# Antibody Fv substitutions against a DUF4224 domain-containing protein

The target is a DUF4224 domain-containing protein from Alcaligenaceae.

Target sequence: MPETSILLKRPELEELTGTKQPLRMAAWLERRHWVYEPPERRGEIPKVSRQHFEDRMSGKSTTPRRSGPRVDFFLTS

Starting Fv, numbered sequentially along each chain: VH: EVKLQESGGGLVQPGGSMKLSCVASGFTFSEQEMSWVRQSPEKGLEWVAEIDNKAQDYATHYAESVKGKFIISRDDSKSRLYLQMNSLRAEDTGIYYCVLHDDDGGGIEYWGQGTSVTVSS VL: DIQLTQSPAFMAASPGEKVTITCSVSSSVKYSFFHWYQQKSETSPKPWIYGTSNLASGVPVRFSGSGSGTSYSLTISSMEAEDAATYYCQQNIDYPYTFGGGTKLEIK

All structures and binding outcomes are computed estimates, and none has been tested experimentally.

## 1. Heavy-chain D104Q

The complex bearing heavy-chain D104Q is predicted to be about as tight as that of the starting design, which is retained. In CDR-H3, glutamine, like aspartate, rests against target P22, L23 and R42 and hydrogen-bonds to the backbones of L23 and G43, suggesting that the charge is dispensable. Elsewhere, light-chain K30 loses contact with target E30 and Y36.

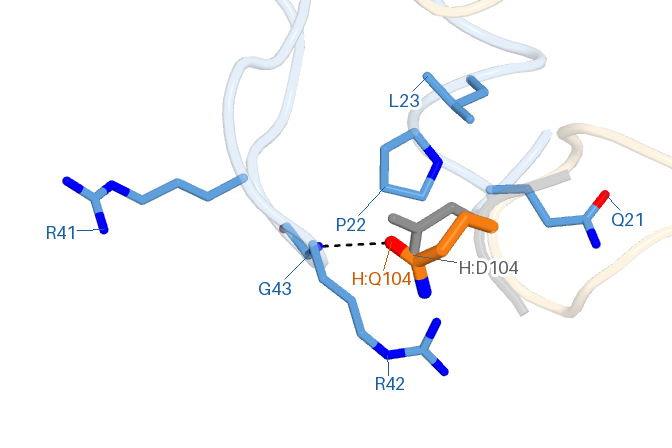
Heavy-chain D104Q (old side chain gray, new orange) with target residues in blue, including P22, L23, R42 and G43. Here and below, any dashes link polar atoms that lie close in one sampled model; the discussion ignores those that don't recur across predictions.

## 2. Heavy-chain E109L

Heavy-chain E109L, compared with the starting design, produces much looser predicted binding and is discarded. This CDR-H3 glutamate has no stable target contact, and the leucine candidate cannot be docked reliably, so the contacts offer no explanation.

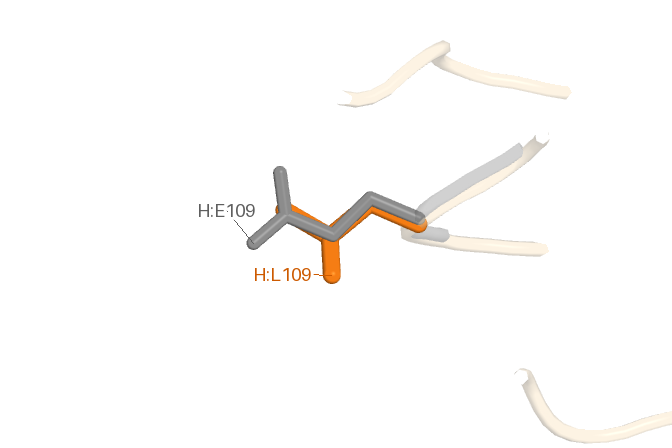
Heavy-chain E109L superimposed on the earlier pose, with no target residue near enough to show.

## 3. Heavy-chain D52S and D104G

Heavy-chain D52S with D104G likely gives a poorer binder than the starting design, and neither is kept. The candidate's placement is uncertain. Serine cannot replace the salt bridge from CDR-H2 D52 to target R24, and glycine removes the side chain lying against target P22, L23 and R42. Either loss could be responsible.

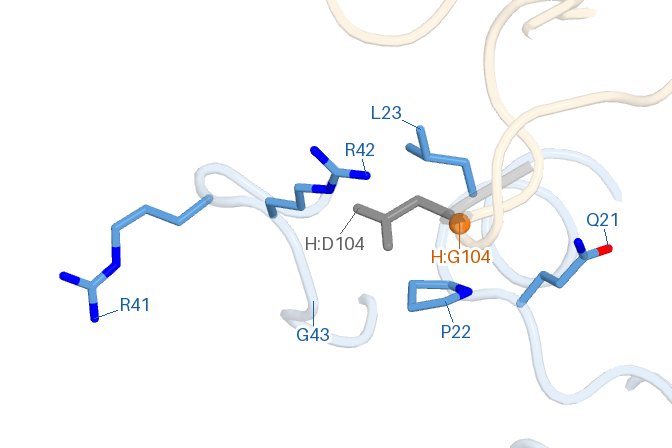
Heavy-chain D104G with target residues including P22, L23, R42 and G43.

## 4. Heavy-chain D102S and light-chain I93R

The complex bearing heavy-chain D102S and light-chain I93R is likely far looser than the starting one, and both are dropped. No dependable binding mode emerges. Serine removes a CDR-H3 salt bridge to target R42, while arginine puts a long, charged side chain where CDR-L3 meets target A27 and E30. Their effects cannot be separated.

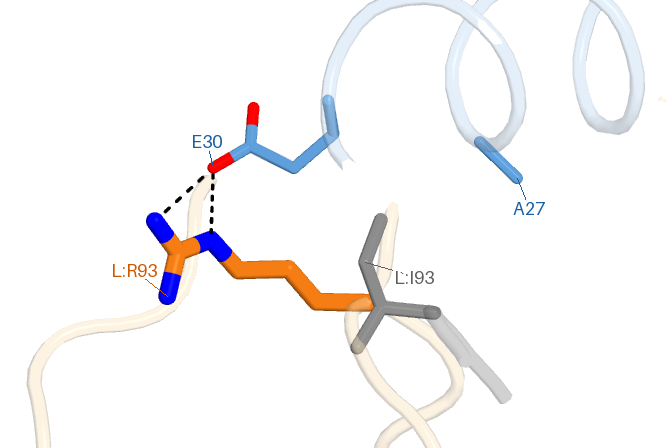
Light-chain I93R with target A27 and E30.

## 5. Heavy-chain G106F

Heavy-chain G106F produces tighter predicted binding than the starting design and becomes the best design so far. The CDR-H3 glycine only grazes target L23, whereas phenylalanine nestles against L23 and the P39–R42 loop segment, probably burying previously unused surface.

Light-chain Y31 also gains contact with target E40, light-chain Y50 meets target R41, and light-chain N54 hydrogen-bonds to the target E40 backbone. Packing is lost between heavy-chain D104 and target L23, and between light-chain I93 and target A27.

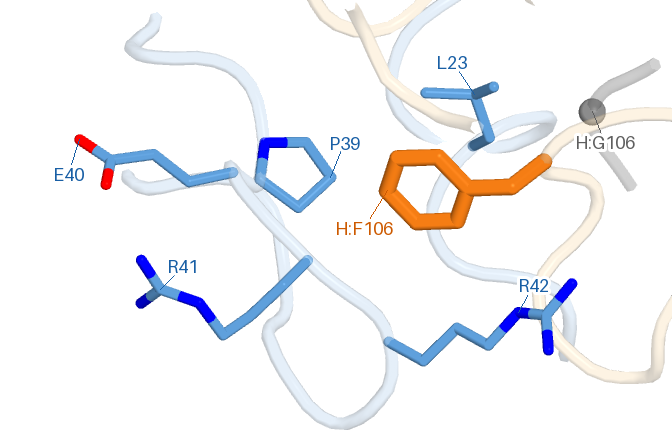
Heavy-chain G106F with target L23, P39, E40, R41 and R42.

## 6. Heavy-chain G105D and light-chain Y97W

Heavy-chain G105D with light-chain Y97W likely gives a much poorer binder than the best design so far, and both are set aside. Originally, the CDR-H3 glycine brushes target Q21 and L23, and the CDR-L3 tyrosine brushes target R24. Either larger replacement might crowd the interface, but the candidate's pose is too uncertain to tell.

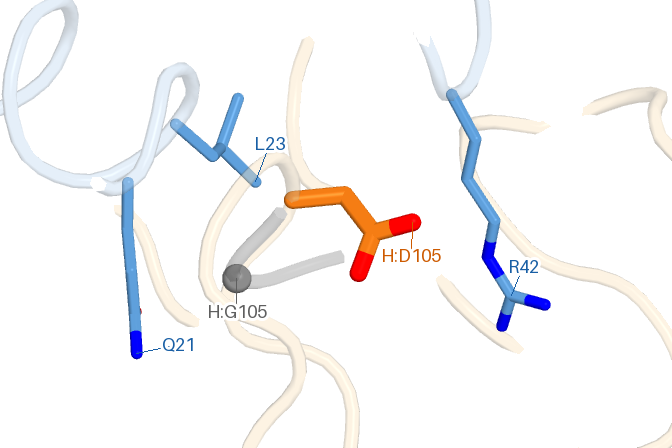
Heavy-chain G105D superimposed on the earlier pose, with target Q21, L23 and R42.

## 7. Heavy-chain E33D and light-chain V29I

The complex bearing heavy-chain E33D and light-chain V29I is likely tighter than that of the best design so far, and both are carried forward. Shortening the CDR-H1 side chain gives up a hydrogen bond to target Q21 and packing against target R24. Light-chain position 29, in CDR-L1, has no persistent target contact before or after.

Heavy-chain E109 gains a salt bridge to target R42, but heavy-chain E50 and D52 lose theirs to target R24, and heavy-chain Q32 loses its hydrogen bond to target Q21. These changes do not readily explain the improvement, and neither substitution can be credited alone.

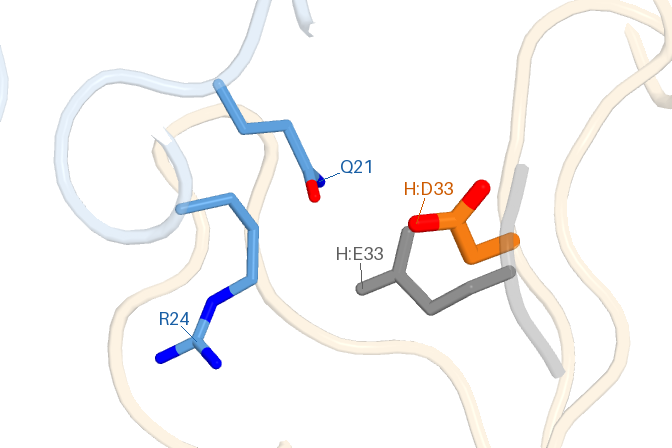
Heavy-chain E33D with target Q21 and R24.

## 8. Heavy-chain G105S

Heavy-chain G105S, compared with the best design so far, produces much looser predicted binding and is rejected. Glycine skims target Q21, L23 and R24, whereas serine leaves the binding mode unresolved. The position may lack room for a side chain or require glycine's backbone flexibility.

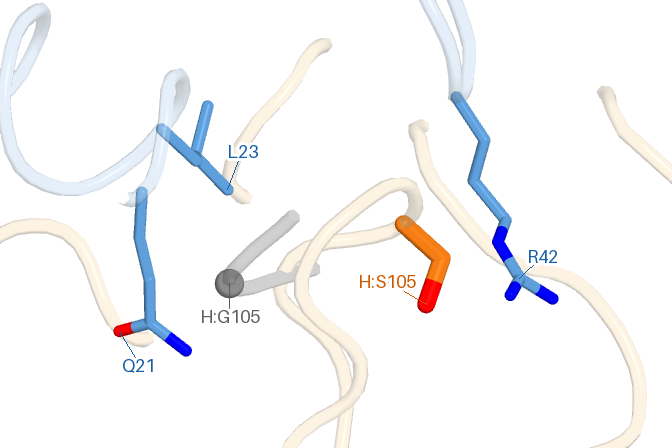
Heavy-chain G105S superimposed on the earlier pose, with target Q21, L23 and R42.

## 9. Light-chain N54S

Light-chain N54S likely gives a far poorer binder than the best design so far and is not kept. The CDR-L2 asparagine hydrogen-bonds to target R41 and the E40 backbone and lies against R41. Serine, apparently too short, hardly reaches either. Light-chain Y50 also loses contacts with target R41 and R42, although heavy-chain E50 regains its salt bridge to target R24.

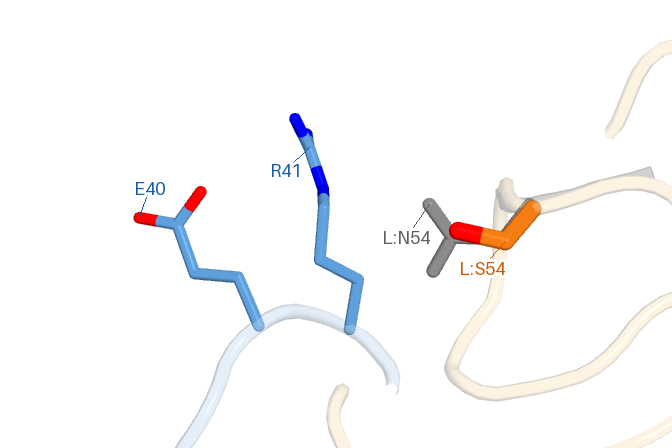
Light-chain N54S with target E40 and R41.

## 10. Heavy-chain E109Y

The complex bearing heavy-chain E109Y is likely much looser than that of the best design so far, so glutamate stays. Tyrosine loses the salt bridge to target R42 without replacing it, and light-chain Y50 loses contacts with target R41 and R42. Heavy-chain E50 and D52 pair with target R24 again without compensating. Because leucine at position 109 also fares badly before the R42 bridge appears, glutamate may additionally support the CDR-H3 conformation.

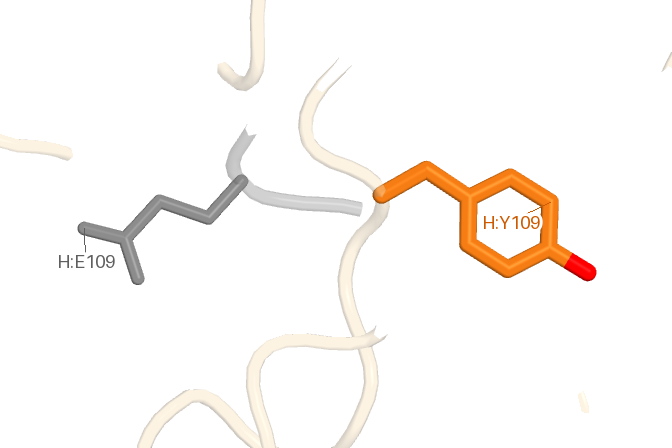
Heavy-chain E109Y, with the previous binder superimposed on the new pose and no target residue near enough to show.

## 11. Heavy-chain D103Q

Heavy-chain D103Q produces predicted binding roughly equivalent to that of the best design so far, which stands. Both side chains leave this CDR-H3 position in only marginal contact with target Q21, suggesting that its charge contributes little. Light-chain Y50 loses its hydrogen bond to the target R42 backbone at no evident cost.

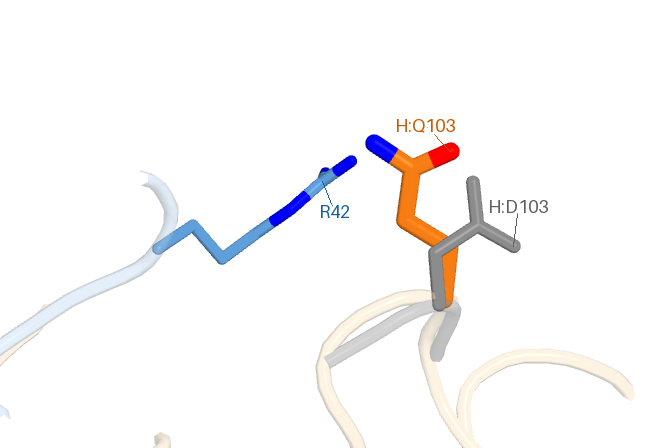
Heavy-chain D103Q with target R42, the previous binder superimposed on the new pose.

## 12. Heavy-chain G105Q

Heavy-chain G105Q likely gives a much poorer binder than the best design so far and is discarded. Glycine's slight contacts with target Q21, L23 and R24 give way to an ill-defined pose. As with serine, limited space or a backbone requirement for glycine is a plausible cause.

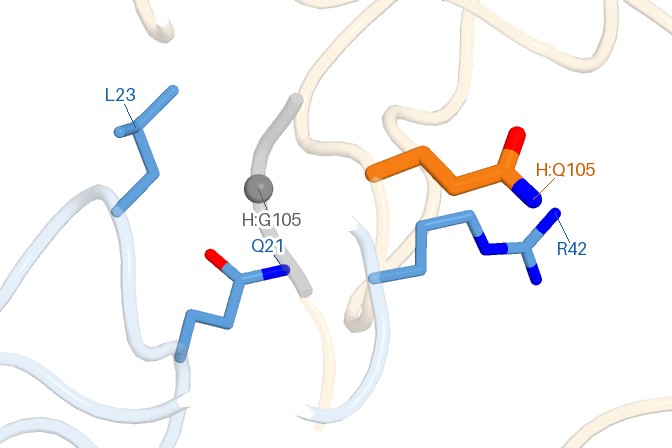
Heavy-chain G105Q superimposed on the earlier pose, with target Q21, L23 and R42.

## 13. Light-chain Y50N

The complex bearing light-chain Y50N is likely far looser than that of the best design so far, so tyrosine stays. This framework residue lies against target R41 and R42 and hydrogen-bonds to the R42 backbone, while asparagine makes no lasting contact. Heavy-chain F106 also loses target P39 and E40, suggesting that the two aromatic rings hold this loop together.

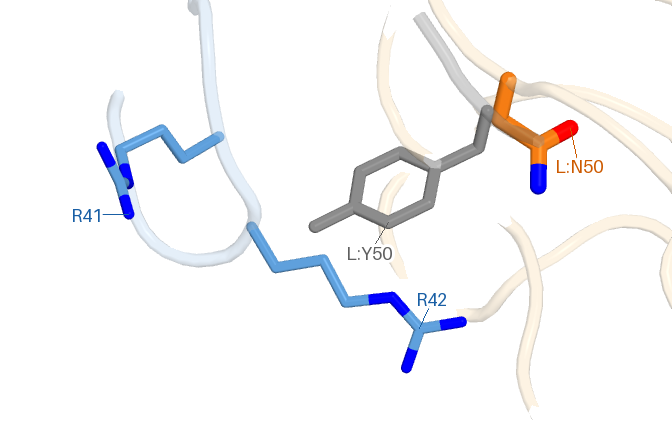
Light-chain Y50N with target R41 and R42.

## 14. Light-chain I93L

Light-chain I93L, compared with the best design so far, produces tighter predicted binding and is adopted. Isoleucine contacts only target E30. Leucine also reaches target A27, and its backbone hydrogen-bonds to target R31. Moving the branch point outward probably improves the fit against this helix.

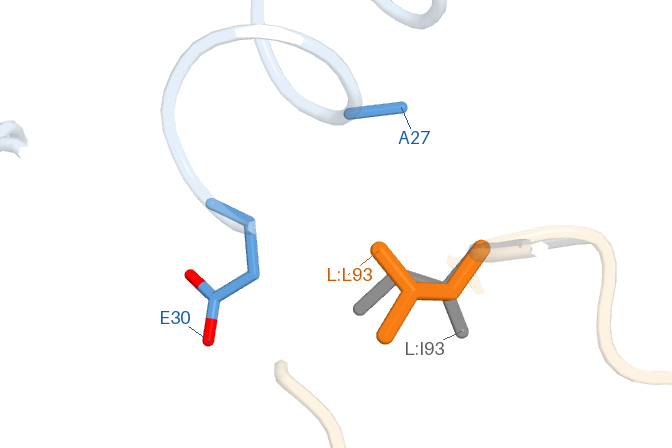
Light-chain I93L with target A27 and E30.

## 15. Light-chain N54S

Light-chain N54S, now alongside I93L, likely gives a far poorer binder than the best design so far and is rejected. The hydrogen bond to the target E40 backbone again disappears, leaving only glancing contact with E40 and R41. The repeated result suggests a need for asparagine's reach.

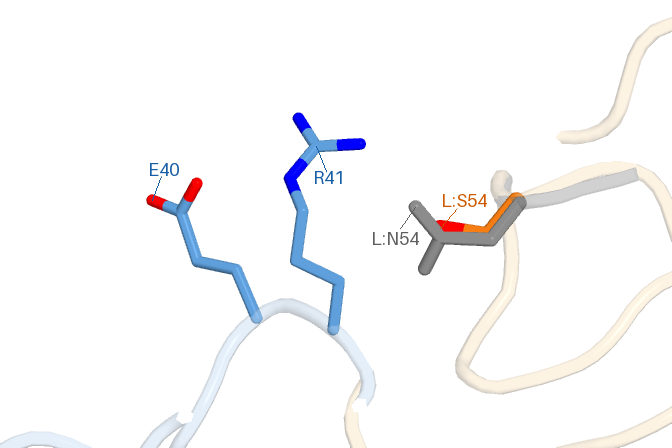
Light-chain N54S with target E40 and R41.

## Final design and target preferences

Candidate 14 is the best overall, carrying heavy-chain E33D and G106F and light-chain V29I and I93L. It has a confidently modelled interface and is predicted to bind far better than the starting design.

Final sequence: VH: EVKLQESGGGLVQPGGSMKLSCVASGFTFSEQDMSWVRQSPEKGLEWVAEIDNKAQDYATHYAESVKGKFIISRDDSKSRLYLQMNSLRAEDTGIYYCVLHDDDGFGIEYWGQGTSVTVSS VL: DIQLTQSPAFMAASPGEKVTITCSVSSSIKYSFFHWYQQKSETSPKPWIYGTSNLASGVPVRFSGSGSGTSYSLTISSMEAEDAATYYCQQNLDYPYTFGGGTKLEIK

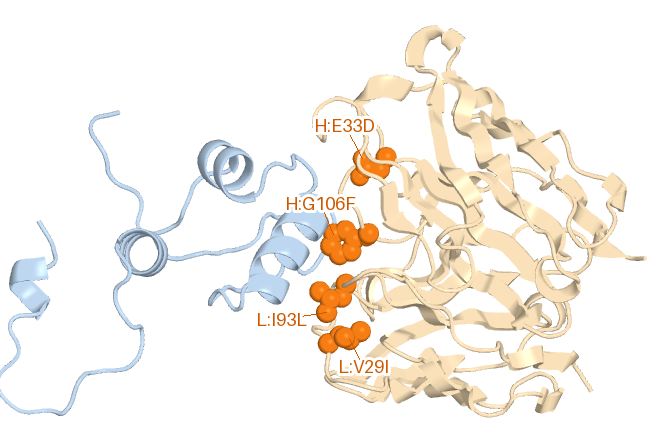
The final complex, with the target pale blue, the binder pale orange and the substituted side chains as orange spheres.

The predictions favor a binder that grips the target's P39–R42 loop with aromatic rings at heavy-chain 106 and light-chain 50, an asparagine at light-chain 54 reaching the target E40 backbone, and acids at heavy-chain 102 and 109 pairing with target R42. Along the target helix, they favor leucine at light-chain 93 against A27 and E30. Light-chain F33 covers target L23, A26 and A27, and light-chain K30 pairs with target E30, although neither is varied here.

Heavy-chain 103 and 104 each tolerate glutamine, and the salt bridges to target R24 appear dispensable. The predictions disfavor replacing heavy-chain G105, putting leucine or tyrosine at heavy-chain 109, and shortening light-chain Y50 or N54.